# Reading the interface of a minibinder against a DUF1127 protein

The target is a DUF1127 domain-containing protein from Caulobacteraceae: MAGWVIAVLLERPGARAPARRYFAVGRAERAEAEWTAVDMAIGLGEQVCASPVGGQEPVEAMAELSAARMKTLGLAPGERRDLGELRPRRWLSR

The starting binder has 83 residues: MEEEVERIFEEAIRLAREGDKGILEVLVSALDRFGGRLPKKYKQYLKYLIWAAKRMEGISPEVLVKMIEEVKEKILEYFRERQ

Predicted structure:
Amino acid sequence: MAGWVIAVLLERPGARAPARRYFAVGRAERAEAEWTAVDMAIGLGEQVCASPVGGQEPVEAMAELSAARMKTLGLAPGERRDLGELRPRRWLSR
Amino acid sequence: MEEEVERIFEEAIRLAREGDKGILEVLVSALDRFGGRLPKKYKQYLKYLIWAAKRMEGISPEVLVKMIEEVKEKILEYFRERQ
């Protein structure tokens, strides 16, 4: 398997609830993909939640991406991509 | 300050390679000792390392070491720029 979709829970000043941001990472090892997503979120100037909020983890692997799925979705091996804050349905379906 | 950062991170790396949970005390110590001198984003990296260390049995030692090394370099670069 070649990649992951990772959700990172973000704390926003003035917001009533934390936001989720999604990243696609073309790395097979889950922990490496999770680290990559956190690094990307921090690099964007976001504040990653330090602990679970409302039962949601600060970092969560949402889906594993096969090499075939990566090709279909246009994610290169080793690529890291910011998917935004809307649930990325196409990336999370098989 | 750089010397202290190097020493603490070297210890953390050694413990990560050994799978030793003592790494948690080392990382918490790092946050306590120089976290107050760091911008918020670098504190976030340290907090994430602590989170990862709590779950280190599910992480290959080589990935954990890589994460620690990357954070070390970010912090050292920050302190060098302040000179």

The site centers on a target helix bearing Trp35, Asp39 and Ile42, with loops on either side. The binder meets it with helices 3 and 4 and their connecting loop. All structures and binding effects here are computed, and none has been tested experimentally.

Each mutant is built on the incumbent, the best binder so far. Its changes carry forward only if it becomes the new incumbent.

## 1. K74R

Binder Lys74, in helix 4, forms a salt bridge with target Asp39. How does K74R rate for binding?

Harmful, the prediction says. Arginine keeps the bridge, but binder Lys40 loses contact with target Gln47. The bulkier charged group may shift the fit.

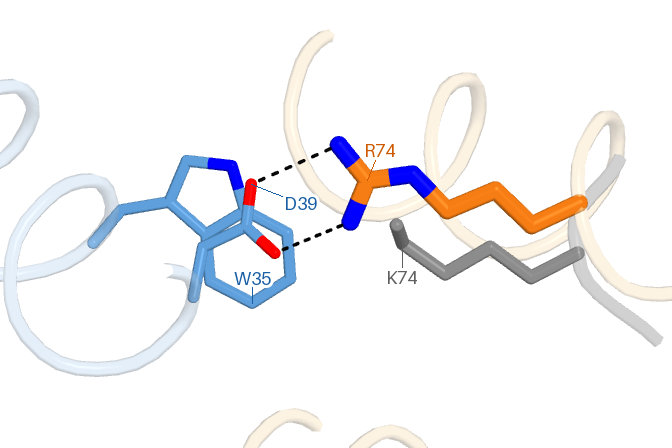
K74R is shown with the old side chain gray, the new one orange, and target Trp35 and Asp39 blue. Each close-up shows one of several predicted models, with close polar atoms joined by dashes; the text goes by what most predictions agree on, which may be fewer bonds.

## 2. Q44G

In helix 3, binder Gln44 rests against target Ile42 and Gln47 and hydrogen-bonds to the target backbone at Glu46 and Val48. Is Q44G predicted to be an improvement?

No, a large step backward. The binder can no longer be placed reliably, probably because glycine has no side chain to anchor that loop and also weakens helices.

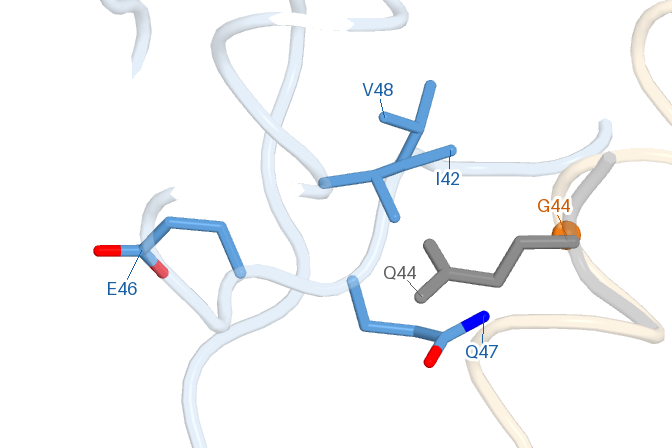
Q44G is shown with target Ile42, Glu46, Gln47 and Val48.

## 3. Y45F

Binder Tyr45, in helix 3, touches target Trp35, Asp39 and Ile42 and hydrogen-bonds to that aspartate. Does Y45F hold the target more firmly?

No, far less firmly, as modeled. The ring still meets target Asp39 and Ile42 but loses Trp35 and the hydrogen bond, while binder Lys41 leaves target Ile42. The hydroxyl seems to position the ring.

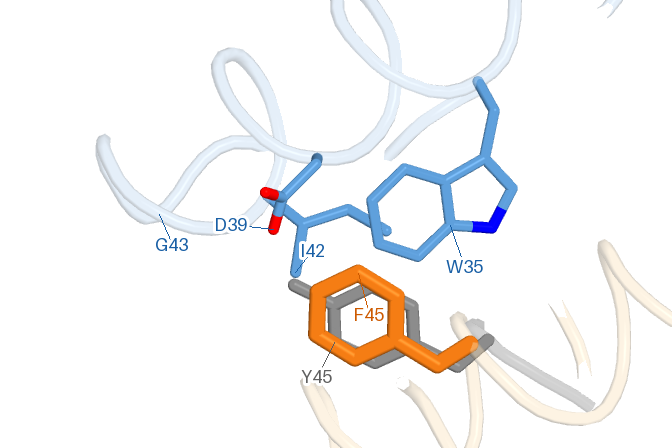
Y45F appears beside target Trp35, Asp39 and Ile42.

## 4. M67Y

Binder Met67, in helix 4, lies against target Trp35. Would M67Y make binding weaker or stronger?

Much weaker, by prediction. Tyrosine still touches target Trp35, and binder Leu49 joins it. A rigid ring may fit the tryptophan less well than flexible methionine does.

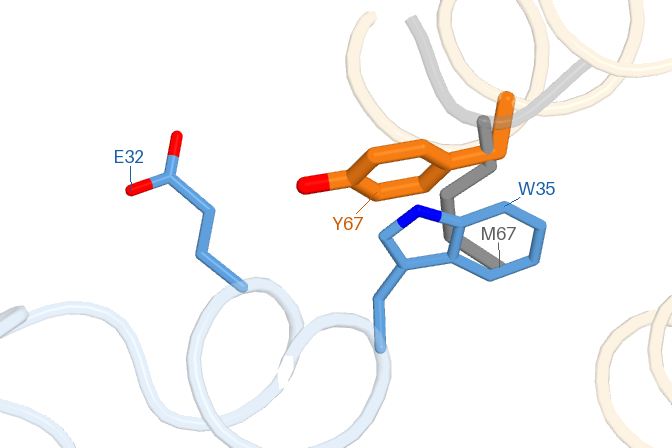
M67Y is shown with target Glu32 and Trp35.

## 5. I59T

Ile59, in the binder's loop, covers target Ala31. Does I59T bind better or worse?

Worse; predicted binding drops. Threonine only grazes the alanine, and binder Lys41 loses target Ile42, although binder Trp51 reaches target Pro58. A smaller, polar side chain probably covers alanine's methyl group poorly.

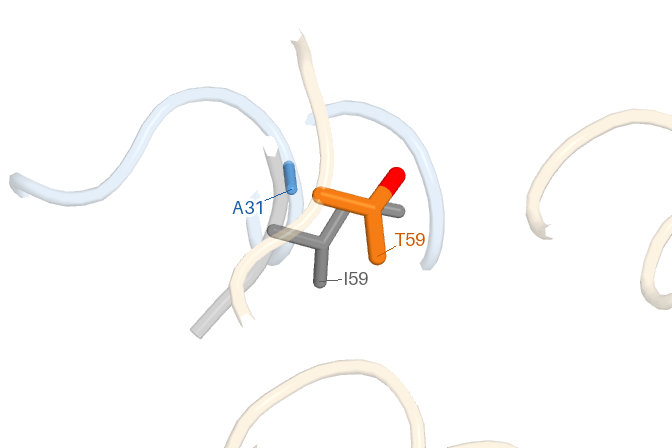
I59T appears beside target Ala31.

## 6. Y45L/Y48W/E70D

Binder Tyr45 shares target Trp35 with two other binder residues: Tyr48 in helix 3, which also touches target Val38, and Glu70 in helix 4, which hydrogen-bonds to the tryptophan. After Y45L/Y48W/E70D, does the binder attach better?

No, it is expected to attach far less well. No dependable arrangement emerges, and the blame cannot be divided among the changes.

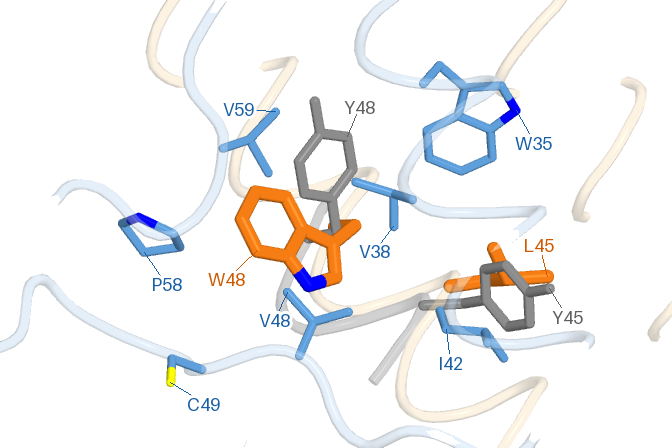
Y45L and Y48W are shown with target residues including Trp35, Val38 and Ile42.

## 7. K47E

Binder Lys47, in helix 3, has no lasting target contact. How does K47E rate?

Beneficial, by prediction, and this mutant becomes the incumbent. Glutamate makes no lasting contact either, so the contacts leave the gain unexplained.

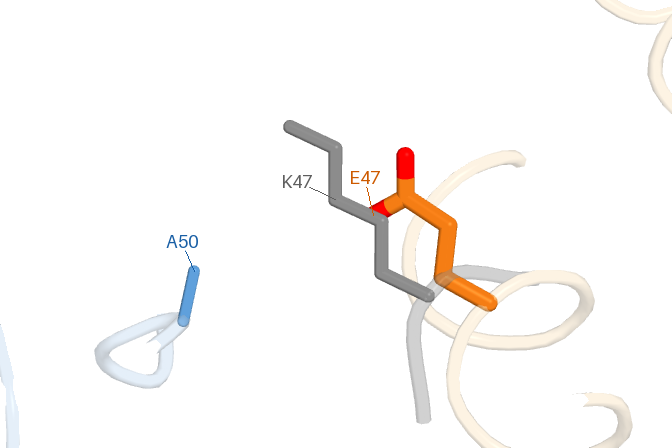
K47E appears beside target Ala50.

## 8. Y42L

Binder Tyr42, also in helix 3, does not consistently touch the target. Is Y42L predicted to improve on the incumbent?

No, a step backward. Leucine also stays off the target. Binder Tyr48 gains target Val59, while binder Ser60 loses a backbone hydrogen bond with target Glu29, suggesting an indirect effect.

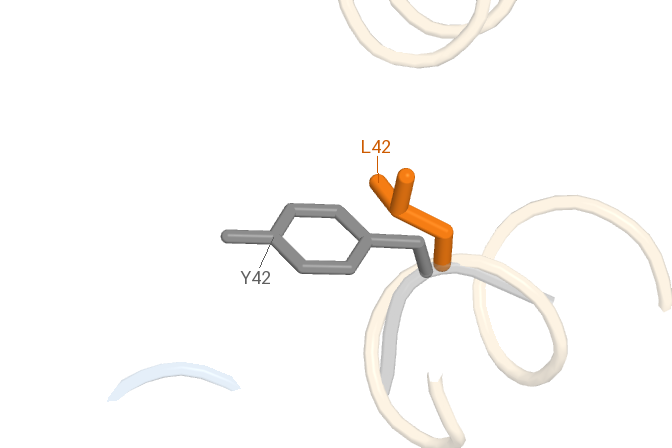
Y42L is shown with no target residue near enough to draw.

## 9. I59L

Binder Ile59 sits against target Ala31. Does I59L leave the target bound more firmly?

No, less firmly in the model. Leucine scarcely reaches the alanine, and binder Ser60 loses its hydrogen bonds to target Glu29. Leucine is similarly hydrophobic, so shape appears to matter too.

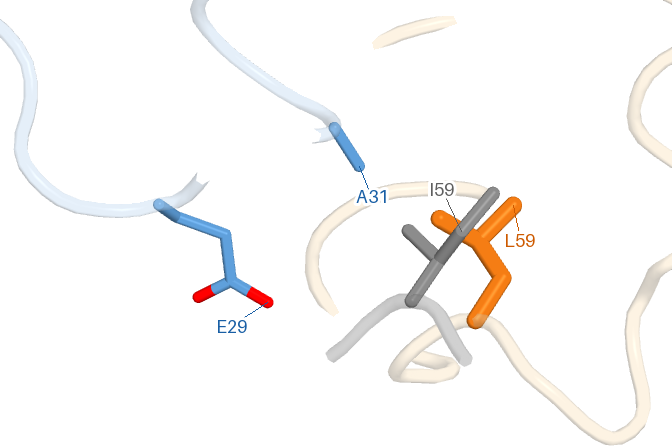
I59L appears with target Glu29 and Ala31.

## 10. Y45I

Binder Tyr45 touches target Trp35 and Ile42 and bonds to both the side chain and backbone of target Asp39. Would Y45I bind more weakly or more strongly?

Far more weakly, as computed, and the binder's position becomes uncertain. Isoleucine lacks both ring and hydroxyl, and hydrophobicity alone is apparently not enough.

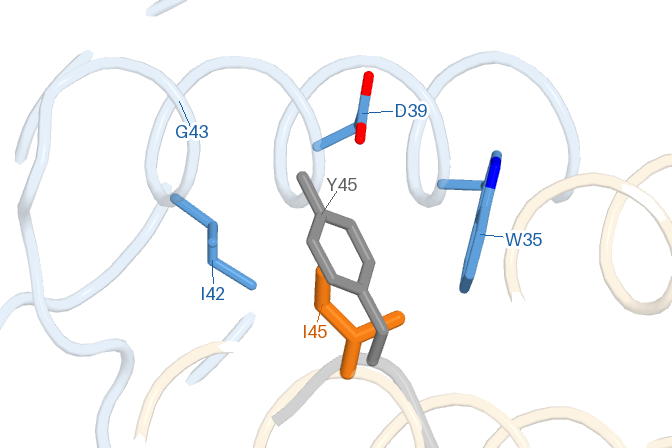
Y45I is shown with target Trp35, Asp39 and Ile42.

## 11. K74G

Binder Lys74 pairs with target Asp39. Is K74G better or worse than the incumbent?

Much worse; predicted binding falls sharply. Glycine makes no steady contact, and binder Ser60 loses a backbone hydrogen bond with target Glu29. The missing salt bridge is the likely cost, perhaps along with a looser helix.

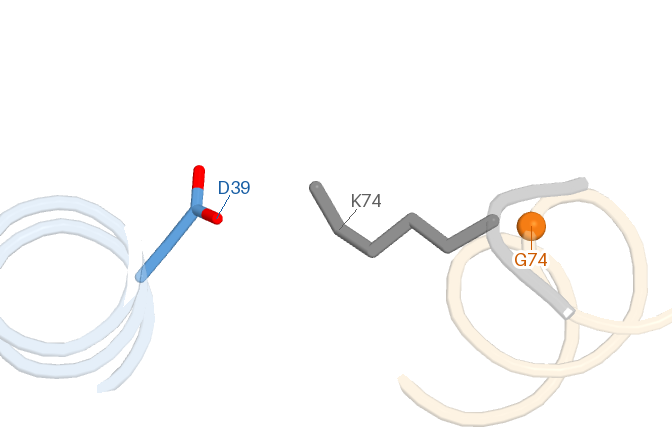
K74G appears beside target Asp39.

## 12. D32E/G58E/S60P

Binder Asp32, in helix 2, has no steady target contact. Binder Gly58, ending helix 3, brushes target Glu29, to which the binder's loop residue Ser60 hydrogen-bonds. After D32E/G58E/S60P, does the binder attach better?

Yes, it is predicted to, and all three changes enter the incumbent. Proline rests against target Glu29, binder Val63 loses that contact, and neither new glutamate engages the target. Proline may stiffen the loop, but its contribution is not isolated.

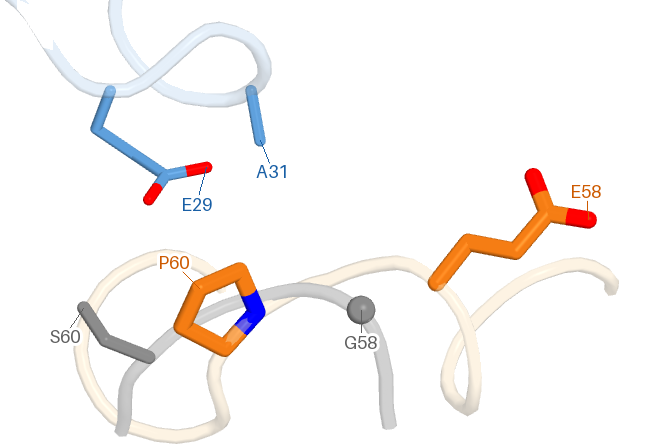
S60P and G58E are shown with target Glu29 and Ala31.

## 13. Y45A/P60N/E70L

Binder Tyr45 bonds to target Asp39, binder Pro60 touches target Glu29, and binder Glu70 bonds to target Trp35. How does Y45A/P60N/E70L rate?

Very harmful, by prediction, with no trustworthy placement of the binder. Removing hydrogen-bonding groups at the center is a plausible cause, though no single change can be blamed.

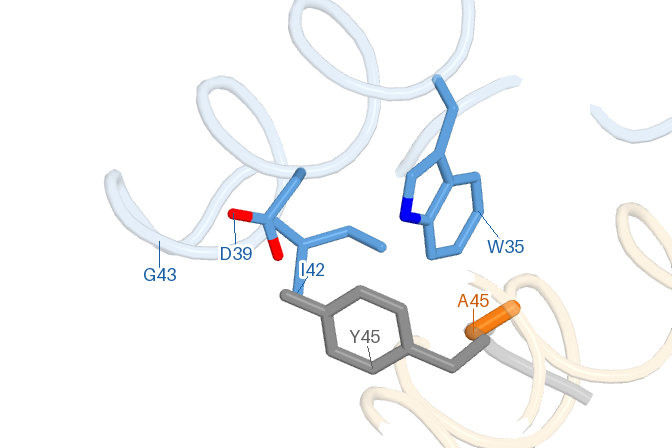
Y45A appears with target Trp35, Asp39 and Ile42.

## 14. E70L

Binder Glu70 touches and hydrogen-bonds to target Trp35, close to the like charge of target Asp39. Is E70L alone predicted to be an improvement?

No, a large step backward. Leucine touches the tryptophan but cannot accept a hydrogen bond from its ring NH. That bond seems to outweigh any charge repulsion.

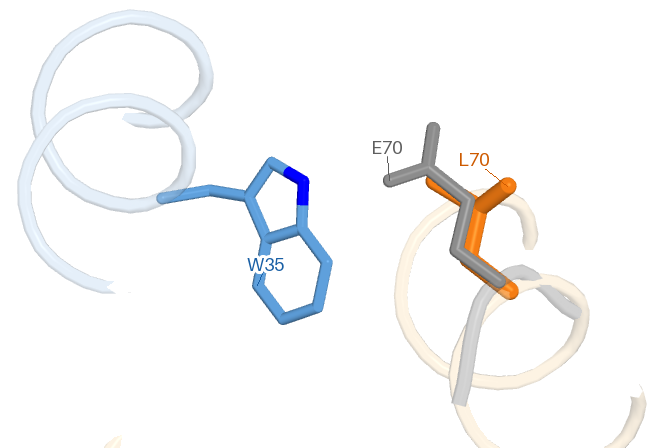
E70L is shown beside target Trp35.

## 15. I59W/M67W/E70L

Binder Ile59 covers target Ala31, while binder Met67 and Glu70 meet target Trp35. Does I59W/M67W/E70L hold the target more firmly?

No, far less firmly, as modeled. Binder Trp59 only skims target Glu34. Binder Trp67 touches target Ala31 and Trp35 and bonds to the alanine's backbone, while binder Leu70 touches the target tryptophan without bonding. Contacts shift elsewhere too. E70L, damaging alone, could account for the drop.

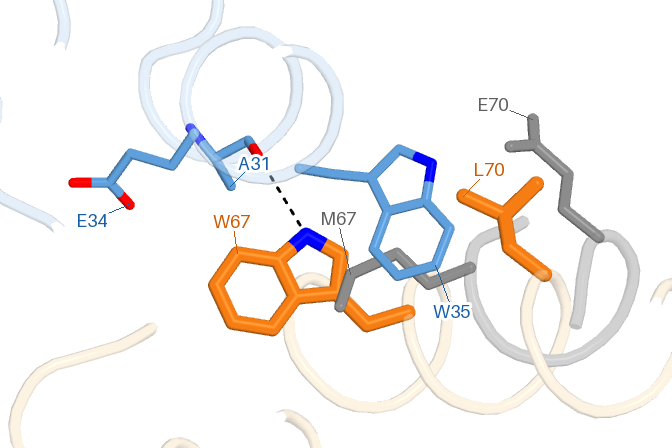
M67W and E70L appear with target Ala31, Glu34 and Trp35.

## 16. Q44V/Y45S/P60A

Binder Gln44 grips the target loop around Gln47, binder Tyr45 bonds to target Asp39, and binder Pro60 meets target Glu29. Would Q44V/Y45S/P60A make binding weaker or stronger?

Much weaker, by prediction, and the model settles on no reliable complex. The shorter side chains probably cannot reach the old partners, though their separate effects are unknown.

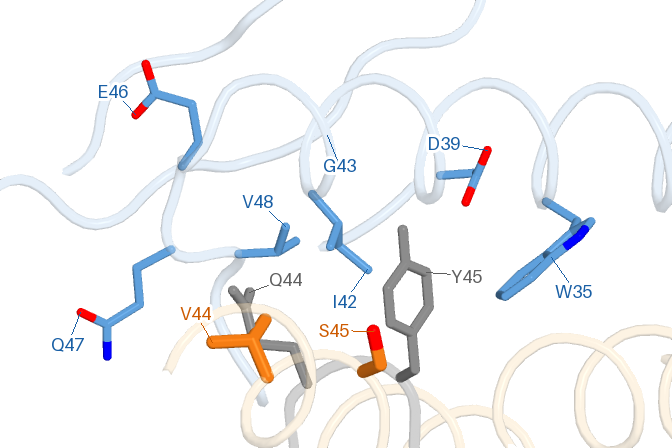
Q44V and Y45S are shown with target residues including Trp35, Asp39, Ile42 and Gln47.

## 17. Q44K

Binder Gln44 bonds to the target backbone at Glu46 and Val48. Does Q44K bind better or worse?

Worse; computed binding drops. Lysine merely brushes target Glu11, Ile42, Gln47 and Val48. Binder Tyr48 and Trp51 gain contacts, but binder Ile59 loses target Ala31. The backbone probably suits an amide, which both donates and accepts hydrogen bonds, whereas lysine only donates.

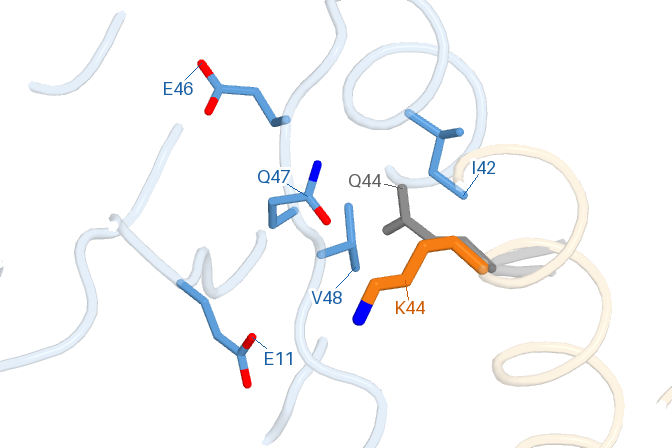
Q44K appears with target Glu11, Ile42, Glu46, Gln47 and Val48.

## 18. W51Y

Binder Trp51, in helix 3, has no steady target contact. After W51Y, does the binder attach better?

Yes, it is expected to, and this mutant becomes the incumbent. Tyrosine hydrogen-bonds to target Glu57 and lies against target Pro58. Binder Glu47 also gains target Ala50, and binder Tyr48 gains target Val59. The smaller ring and its hydroxyl may let helix 3 settle against this loop.

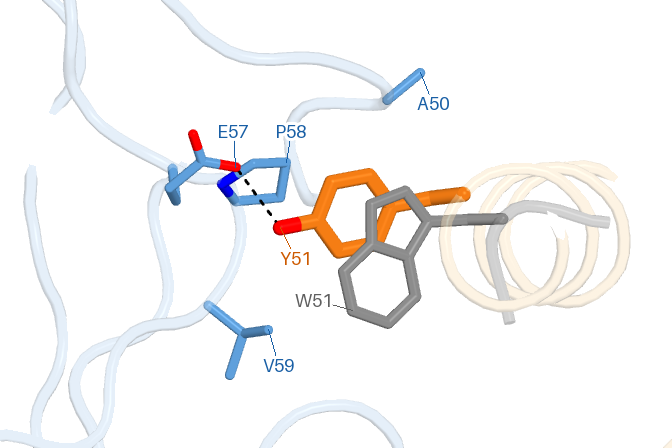
W51Y is shown with target Ala50, Glu57, Pro58 and Val59.

## What this target wants

The best design, predicted to bind far better than the start, carries D32E/K47E/W51Y/G58E/S60P: MEEEVERIFEEAIRLAREGDKGILEVLVSALERFGGRLPKKYKQYLEYLIYAAKRMEEIPPEVLVKMIEEVKEKILEYFRERQ

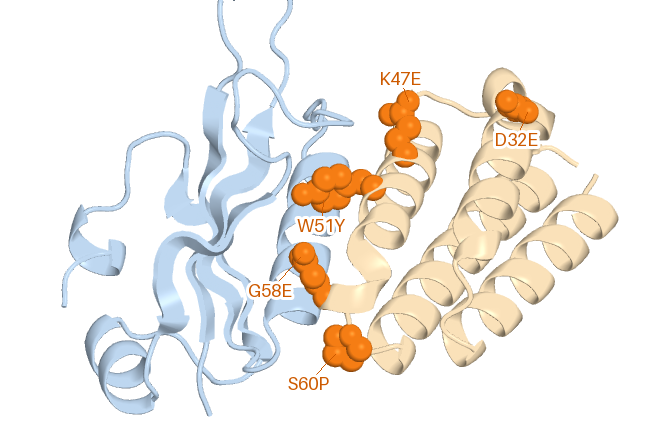
The final complex is shown with the target pale blue, the binder pale orange and the changed side chains as orange spheres.

The predictions favor a binder that surrounds target Trp35 with aromatic Tyr45 and Tyr48, flexible Met67, nonpolar Val71 and a hydrogen-bond acceptor, Glu70. Target Asp39 is best served by binder Lys74 and the hydroxyl of binder Tyr45, and the target backbone at Glu46 and Val48 by the amide of binder Gln44.

At one edge, they favor binder Ile59 over target Ala31, with binder Pro60 accepted as part of a combined change. At the other, they favor binder Tyr51 bonding to target Glu57, which also forms a salt bridge with binder Arg55. Binder Glu47 and Tyr42 are preferred for less obvious reasons.

They argue against replacing the binder's polar anchors at 44, 45, 70 and 74, putting tyrosine at 67, or reshaping 59. Even changes as conservative as Y45F, I59L and K74R cost predicted binding.